Client: My target is a ParB/Sulfiredoxin domain-containing protein from an Anaerolineales bacterium: MRFASKIRPIGRIPPLWQHIRSILGSRTSHLPNLAEVTADCIILGHTYAGRQTISLNQIRGSTTQARSRDFDANFRPLTRHNIDRWQHIAAAYRRGKRLSPVTLIEVNGVYFVEDGHHRISVAKAENWSDIEAEVTVLQMTRALPWK

My starting binder is this nanobody: EVQLVESGGGLVQAGDSLRLSCTASGRTGLVMSMAWFRQAPGKEREFVSVISKLGIRTDYADSVRGRFSISADSAKNTVYLQMNSLKPEDTAVYYCAVSNDLIPDGYGRPGSYQHWGQGTQVTVSS

Modelled complex:
């Protein structure tokens, strides 16, 4: 599911996907963080959705603050330590090594990386279309302003 | 501006149980995980357990695994630590902490947490 492809409903309070898209569309030098994107949301529950093949262009942020600062918005590493780790992951992929699936948290068709930031970074740089992931889906809605 | 209020500490005998609670108030929308740490006299603060929002992820220090259980009541913004089969070495001040990360990198380190409670004393006599 592509976040941008949904028809925008008419209403006074924007739907959750539109809210998330607005936050992800702001200019930042780092990955968006899940807590910041969902700060005005009510989490209703969660479901383990299992192993899935996820389009890399739907993977837009991180579940942790430290990793959100370690990469730019396109998952390029920003520090020497992360560049070195990136190179090791890239070498493993080039040798044909199968690495474990990444782990992702999904909110309304947008994916936030829990584990596997460097694998995603390398996959994006190597022009993959998708990656194998273990996915947990968060069900949430926007909080009303008075709550 | 998150405030944490801990309760449930006390003096008990070895083998007894206690249940600690920690309630978060203020701007809790950024709280994505809550953890318990403890500090015995003369020792460093050590990790006990962590729970992410809605219990999506949990973990425990090896020293308490199987004896302690962490749970959450999201409607009350409260996290509980059920401590069973207490031993004298569990004697410590227990601290509640919160993070904006679902599970912070290095969740066993105190520096991964943004807000802390004042602590509650647990004393286990032999």
């Amino acid at each position: 599911m592509r976040f941008a492809s949904k028809i925008r409903p008419i209403g006074r309070i924007p739907p959750l996907w539109q809210h998330i898209r607005s936050i992800l569309g702001s200019r930042t030098s780092h990955l968006p963080n899940l807590a910041e994107v969902t700060a005005d949301c009510i989490i209703l529950g969660h479901t383990y959705a299992g192993r899935q093949t996820i389009s890399l262009n739907q993977i837009r942020g991180s579940t942790t603050q430290a990793r959100s600062r370690d990469f730019d918005a396109n998952f390029r590493p920003l520090t020497r330590h992360n560049i070195d780790r990136w190179q090791h992951i890239a070498a493993a992929y080039r040798r044909g090594k199968r690495l474990s699936p990444v782990t992702l948290i999904e909110v309304n068709g947008v994916y936030f990386v829990e584990d596997g930031h460097h694998r995603i970074s390398v996959a994006k740089a190597e022009n993959w279309s998708d990656i194998e992931a273990e996915v947990t889906v968060l069900q949430m809605t926007r909080a009303l302003p008075w709550k | 501006e998150v405030q944490l209020v801990e309760s449930g500490g006390g003096l008990v005998q070895a083998g007894d149980s206690l249940r600690l609670s920690c309630t978060a108030s203020g701007r809790t929308g950024l709280v994505m995980s809550m953890a318990w740490f403890r500090q015995a006299p003369g020792k460093e603060r050590e990790f006990v357990s962590v729970i992410s929002k809605l219990g999506i992820r949990t973990d425990y220090a090896d020293s308490v695994r199987g004896r302690f259980s962490i749970s959450a009541d999201s409607a009350k913004n409260t996290v509980y630590l059920q401590m069973n089969s207490l031993k004298p070495e569990d004697t410590a001040v227990y601290y509640c902490a919160v993070s904006n990360d679902l599970i912070p990198d290095g969740y066993g380190r105190p520096g991964s947490y943004q807000h802390w409670g004042q602590g509650t004393q647990v004393t286990v006599s032999s």

How does it sit?

Consultant: It has no reliable predicted placement on the target. All structures and binding changes here are computed, not measured. Numbering runs sequentially along each chain, without an antibody scheme.

Client: For the first trial, say we change binder Asp101 to His in CDR3. Gain, loss, or no real change?

Consultant: A predicted loss, so Asp101 stays. Neither version docks convincingly, so contacts cannot explain it.

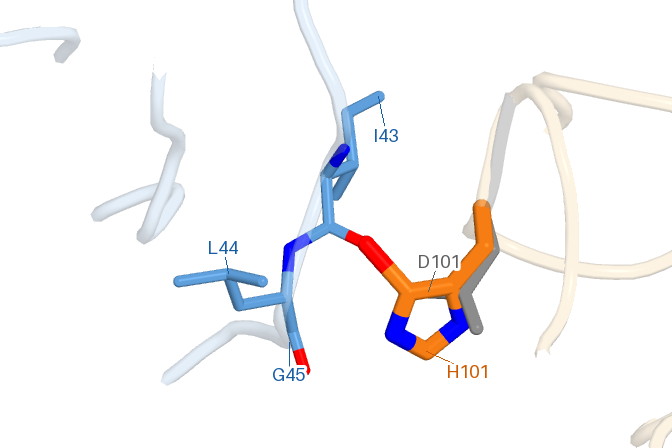
Asp101 to His, with the old binder laid onto the new pose: old side chain gray, new one orange, and target Ile43, Leu44 and Gly45 blue. Here and below, any dashes link polar atoms that lie close in one sampled model; a bond that most other predictions lack is treated as absent in the text.

Client: Does the CDR1 variant Leu30 to Ser lose affinity?

Consultant: Yes, predicted affinity falls, and we keep the starting design. Serine is smaller and polar, but without a settled pose the cause is unclear.

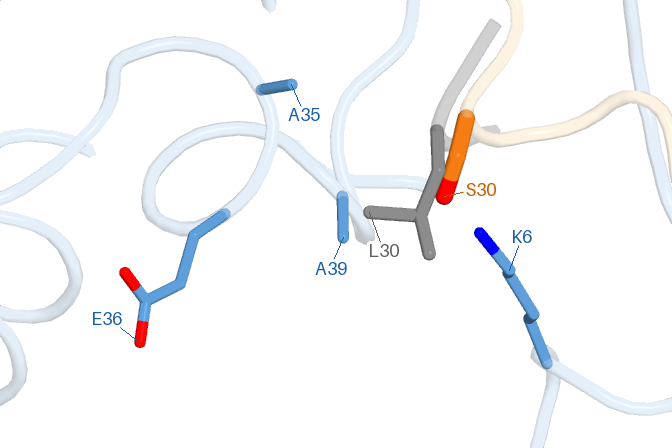
Leu30 to Ser, with target Ala35, Glu36 and Ala39.

Client: How do Leu54 to Trp and Arg57 to Asn, in CDR2, affect the favourability of binding?

Consultant: It goes down in the prediction, so neither stays. The pair adds bulk and removes a positive charge, but there is still no trustworthy interface to interpret.

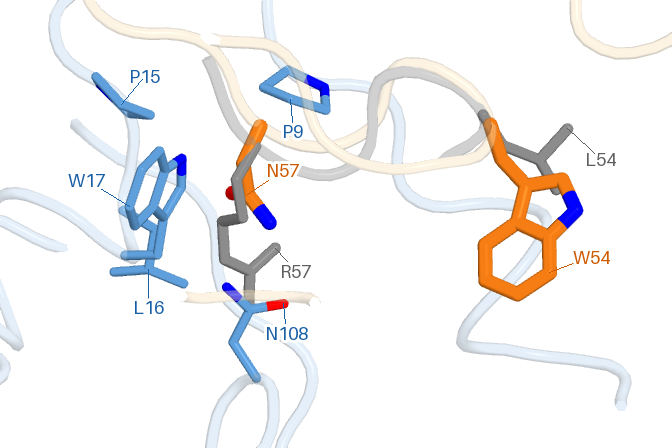
Leu54 to Trp and Arg57 to Asn, with the old binder laid onto the new pose and target Pro15, Leu16 and Trp17 shown.

Client: Is the interaction likely to be reinforced by Leu30 to Met in CDR1 with Ile56 to Tyr in CDR2?

Consultant: Yes, it is predicted to be, making this the best design so far. A defined pose emerges. Flexible Met30 rests against target Ala35 and Glu36 in a helix. Tyr56 lies on the target's strand residues His46, Ile105, Glu114 and Thr136, hydrogen bonding to Glu114. A ring with a polar tip plausibly suits that mixed surface, though neither substitution can take sole credit.

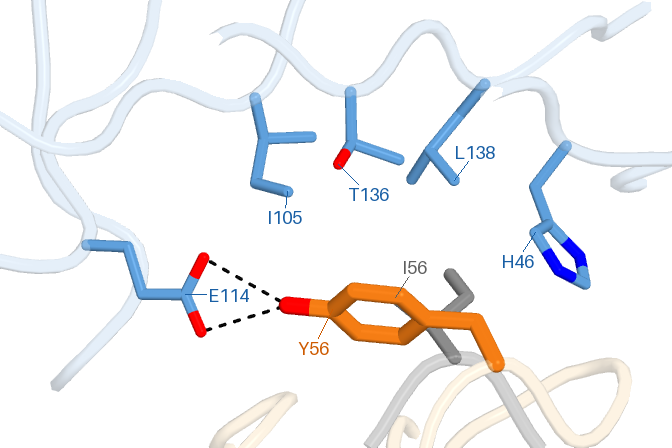
Ile56 to Tyr, with target His46, Ile105, Glu114 and Thr136.

Client: Would Tyr56 to Leu, with Leu102 to Ser in CDR3, be a step backward?

Consultant: Yes, predicted binding worsens greatly, and both are dropped. Tyr56 and Leu102 both touch target Ile105 beforehand, and the variant has no dependable pose. Removing so much nonpolar surface may be why.

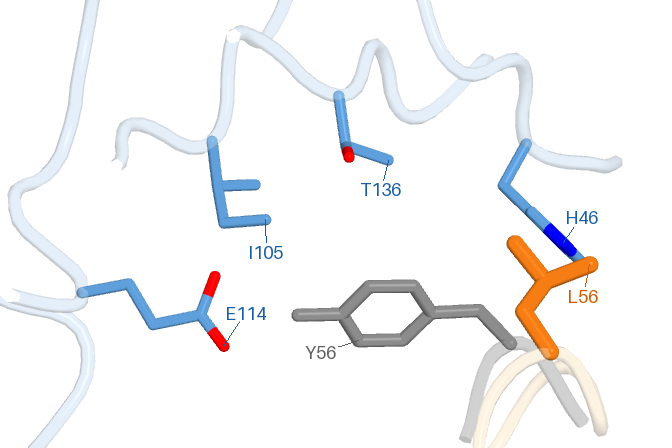
Tyr56 to Leu, laid onto the earlier design's pose, with target His46, Ile105, Glu114 and Thr136.

Client: With Leu54 to Gly in CDR2 and Ile103 to Phe in CDR3, would the complex be more or less stable?

Consultant: More stable, as modelled, so both carry forward. Leu54 leans on target Ile43 and Gly45, whereas Gly54 only grazes target Ile43 and His46. Phe103 touches target Glu114 more lightly than Ile103 does. Meanwhile, binder Leu102 gains contact with target Leu34 and a backbone-to-backbone hydrogen bond with target Thr63. Less bulk at 54 may let the binder settle differently.

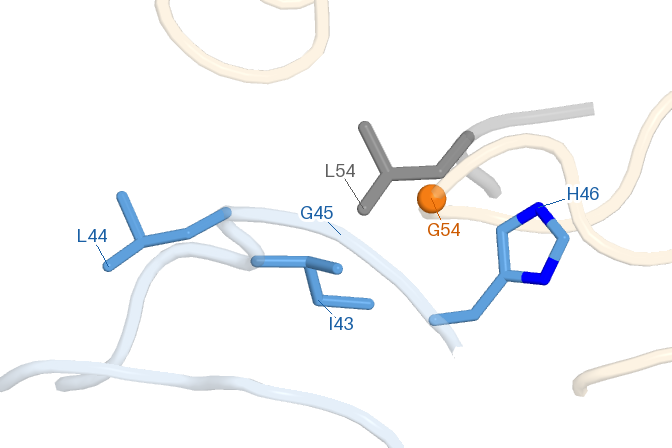
Leu54 to Gly, with target Ile43, Gly45 and His46.

Client: Say we introduce Gly54 to Asn and Asp101 to Gly. Gain or loss?

Consultant: A large predicted loss, so neither is kept. Asp101 sits against target Thr64 and hydrogen bonds to the backbone of target Gln65, while the variant cannot be placed reliably. Losing that anchor, crowding position 54, or both could be responsible.

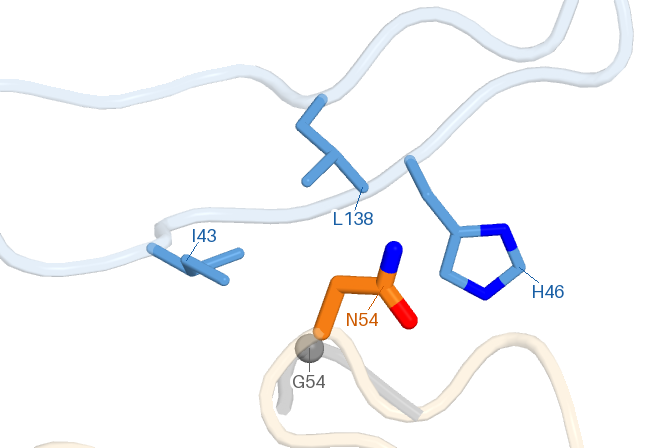
Gly54 to Asn, laid onto the earlier design's pose, with target Ile43, His46 and Leu138.

Client: Does combining Gly29 to Ala in CDR1 with Tyr56 to Leu cost affinity?

Consultant: Yes, predicted affinity drops sharply, and both are discarded. Gly29 brushes target Ala35, Thr38 and Ala39, and Tyr56 covers the strands, but after the substitutions the pose is uncertain. The added methyl or the missing ring could contribute.

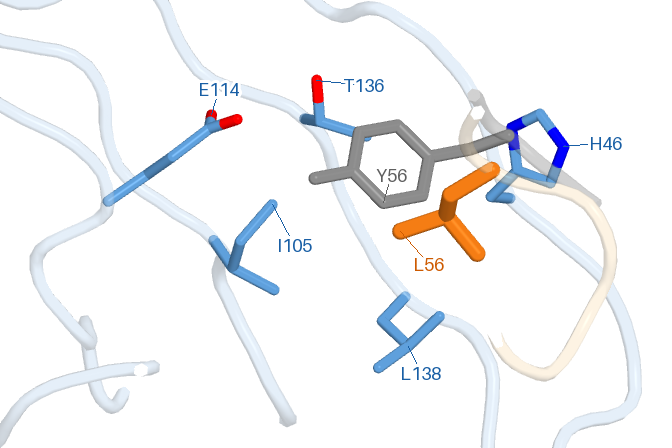
Tyr56 to Leu, with target His46, Ile105, Glu114 and Thr136.

Client: How does favourability respond to Asn100 to Tyr and Asp105 to Glu in CDR3?

Consultant: It is computed to rise, and this becomes the best design so far. Tyr100 lies against target Gln65, as Asn100 does. Binder Asp105 has no consistent partner, but Glu105 forms a salt bridge with target Arg67. The longer acid probably supplies the reach, although the tyrosine may also help.

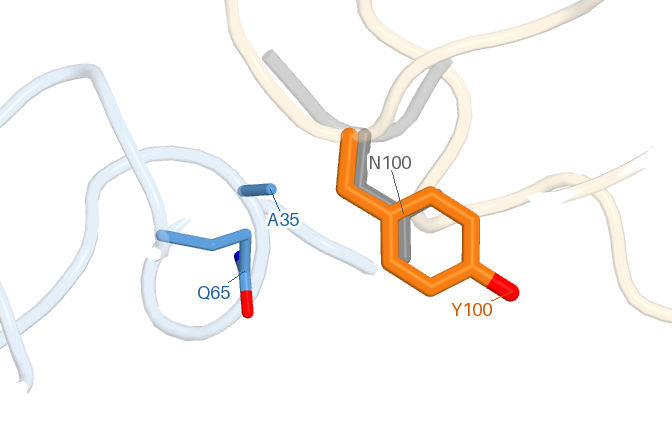
Asn100 to Tyr, with target Ala35 and Gln65.

Client: Are Asp101 to Glu and Glu105 to Arg likely to reinforce the interaction?

Consultant: No, they are predicted to undermine it badly, and are left out. Binder Arg105 pairs with target Asp115 but brings positive charge close to target Arg67. Glu101 still touches target Thr64 but lacks the bond to Gln65, and binder Leu102 loses both packing and hydrogen bonding with target Thr63. Repulsion and a disturbed loop are both plausible causes.

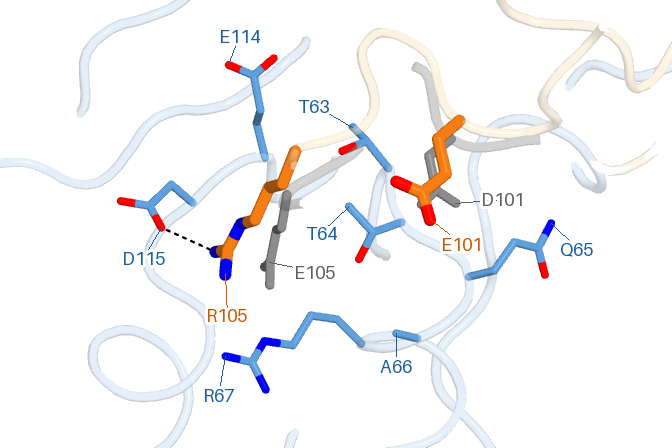
Asp101 to Glu and Glu105 to Arg, with target Thr63, Thr64, Gln65, Arg67 and Asp115.

Client: Would Met32 to Phe in CDR1 be a step backward?

Consultant: Yes, a big one for predicted binding, so Met32 stays. Phe32 retains the contacts with target Leu34 and Ala35 and adds Ile43, while binder Leu102 stops packing against target Thr63. The rigid ring may fit less well than flexible methionine, though the contacts hardly explain so large a loss.

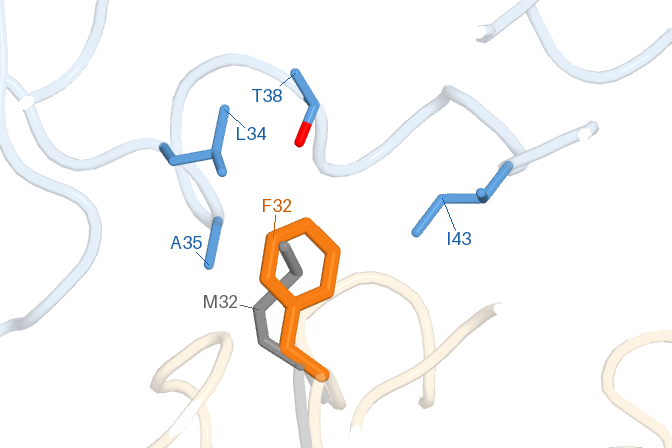
Met32 to Phe, with target Leu34, Ala35 and Ile43.

Client: With Gly29 to Val and Leu102 to Trp, is the complex more or less stable?

Consultant: Far less stable in the prediction, so we keep neither. Leu102 nestles among target Leu34, Thr63, Ile105 and Leu138, and Gly29 skims the target around Ala35. The variant has no clear pose, suggesting that at least one site cannot take the bulk.

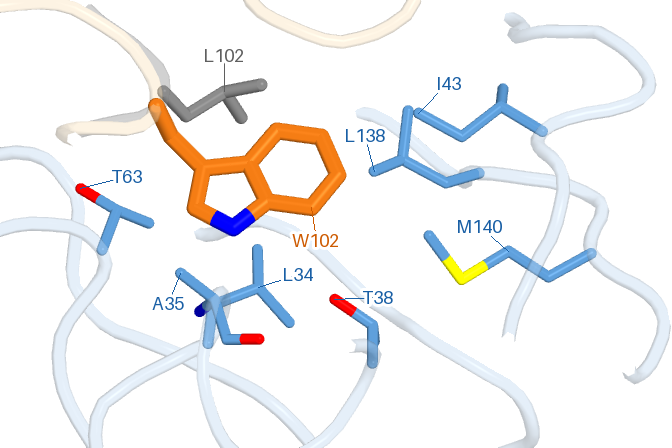
Leu102 to Trp, with target Leu34, Thr63 and Leu138.

Client: Say we make Tyr100 to Arg and Phe103 to Leu. Gain, loss, or no real change?

Consultant: A predicted loss, so both rings stay. Arg100 still meets target Gln65. Phe103 lightly touches target Thr64 and Glu114, and Leu103 only Thr64. These small differences leave the cause open.

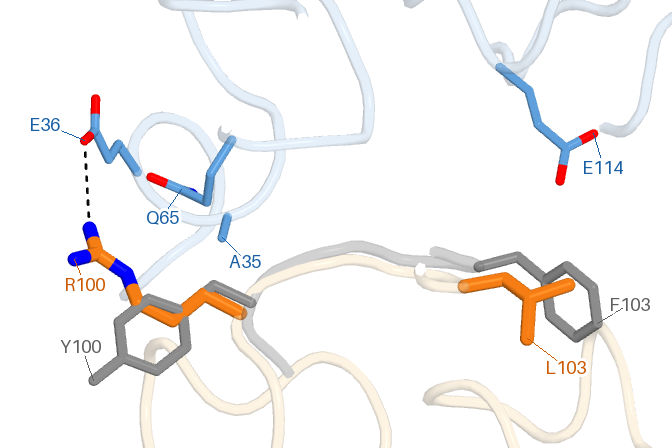
Tyr100 to Arg and Phe103 to Leu, with target Gln65 and Glu114.

Client: Does the variant with Tyr56 to Leu and Leu102 to Met lose affinity?

Consultant: Yes, it is expected to, and is set aside. Leu56 touches target His46 and Thr136, giving up Ile105 and Glu114. Met102 keeps only target Leu138 and loses the backbone bond to Thr63. Poorer packing is a likely cause. A pose survives, so Leu56 does not always dislodge the binder.

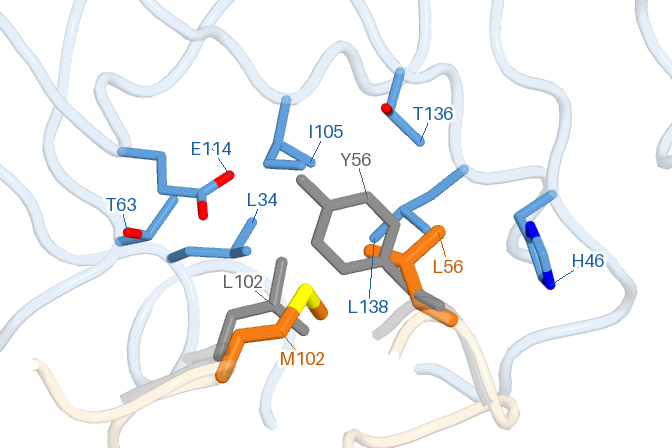
Tyr56 to Leu and Leu102 to Met, with target His46, Thr63, Ile105, Thr136 and Leu138.

Client: What happens to favourability with Met30 to Val and Tyr56 to Trp?

Consultant: It falls steeply in the model, so neither carries forward. Shorter Val30 reaches target Ala35 but not Glu36. Trp56 picks up target His46 and Leu138 but leaves Glu114. Binder Leu102 also loses target Thr63, and binder Glu105 its salt bridge, suggesting a shift across the interface.

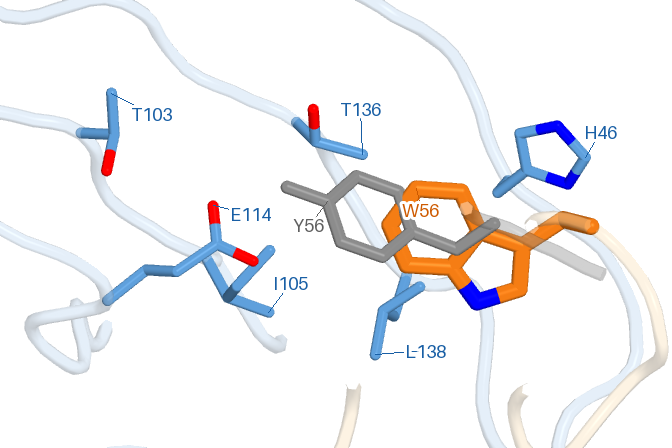
Tyr56 to Trp, with target His46, Ile105, Glu114, Thr136 and Leu138.

Client: Is Lys53 to Phe in CDR2 likely to reinforce the interaction?

Consultant: Yes, according to the prediction, and it gives the best design so far. Both side chains meet target Ile43, but a nonpolar ring probably suits that greasy strand residue better. Binder Met32 now reaches Ile43 too, and framework Ser74 hydrogen bonds to the Ile43 backbone. The gain comes despite losing Tyr56's hydrogen bond to target Glu114 and Leu102's packing against target Thr63.

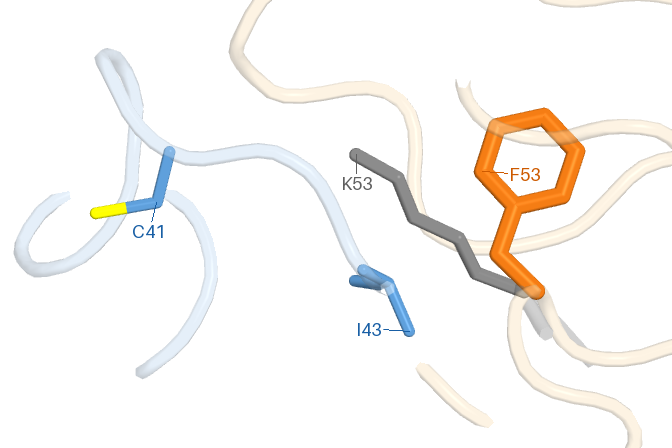
Lys53 to Phe, with target Cys41 and Ile43.

Client: Would Gly54 to Leu be a step backward?

Consultant: Yes, predicted binding is far worse, so Gly54 stays. Its backbone hydrogen bond to target His46 gives way to leucine contacts with target Ile43 and Gly45, and binder Met32 and Ser74 lose their new links to Ile43. Tyr56 trades packing on target Glu114 for the earlier hydrogen bond, which does not compensate. This lone substitution suggests that bulk at 54 prevents a close fit.

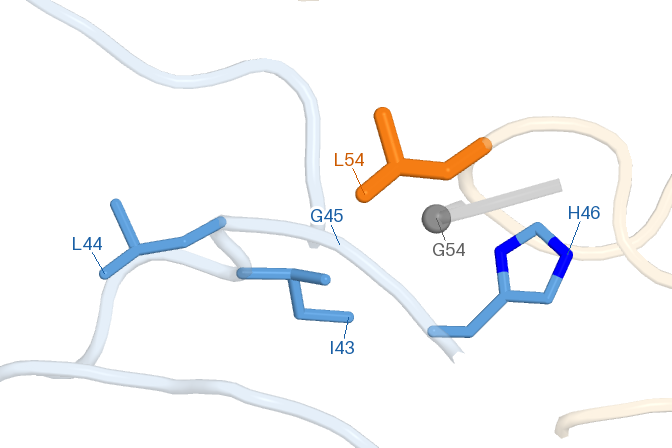
Gly54 to Leu, with target Ile43, Gly45 and His46.

Client: Which design is best overall?

Consultant: The one from the Lys53 to Phe trial: EVQLVESGGGLVQAGDSLRLSCTASGRTGMVMSMAWFRQAPGKEREFVSVISFGGYRTDYADSVRGRFSISADSAKNTVYLQMNSLKPEDTAVYYCAVSYDLFPEGYGRPGSYQHWGQGTQVTVSS

It carries Met30, Phe53, Gly54, Tyr56, Tyr100, Phe103 and Glu105, with a confidently modelled interface and far better predicted binding than the start.

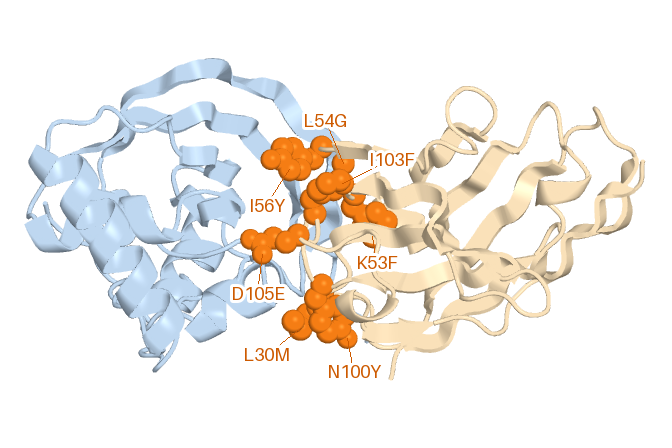
The final complex, target pale blue and binder pale orange, with side chains that differ from the start as orange spheres.

Client: So what does this target want from a binder?

Consultant: The predictions favor flexible methionines at binder positions 30 and 32 against the target helix around Ala35. Along the target's strands, they favor nonpolar Phe53 on Ile43, supported by Ser74, tiny Gly54 beside His46, and Tyr56 across Ile105, Glu114 and Thr136.

In CDR3, they favor Tyr100 and the short acid Asp101 at target Gln65, medium-sized Leu102 touching target Ile105 and backbone bonded to Thr63, and the longer acid Glu105 facing target Arg67.

They disfavor Phe at binder position 32 and Leu at 54. Less certainly, because those substitutions come in pairs, they also disfavor enlarging Gly29, replacing Tyr56 or Leu102, and placing positive charge at binder position 105.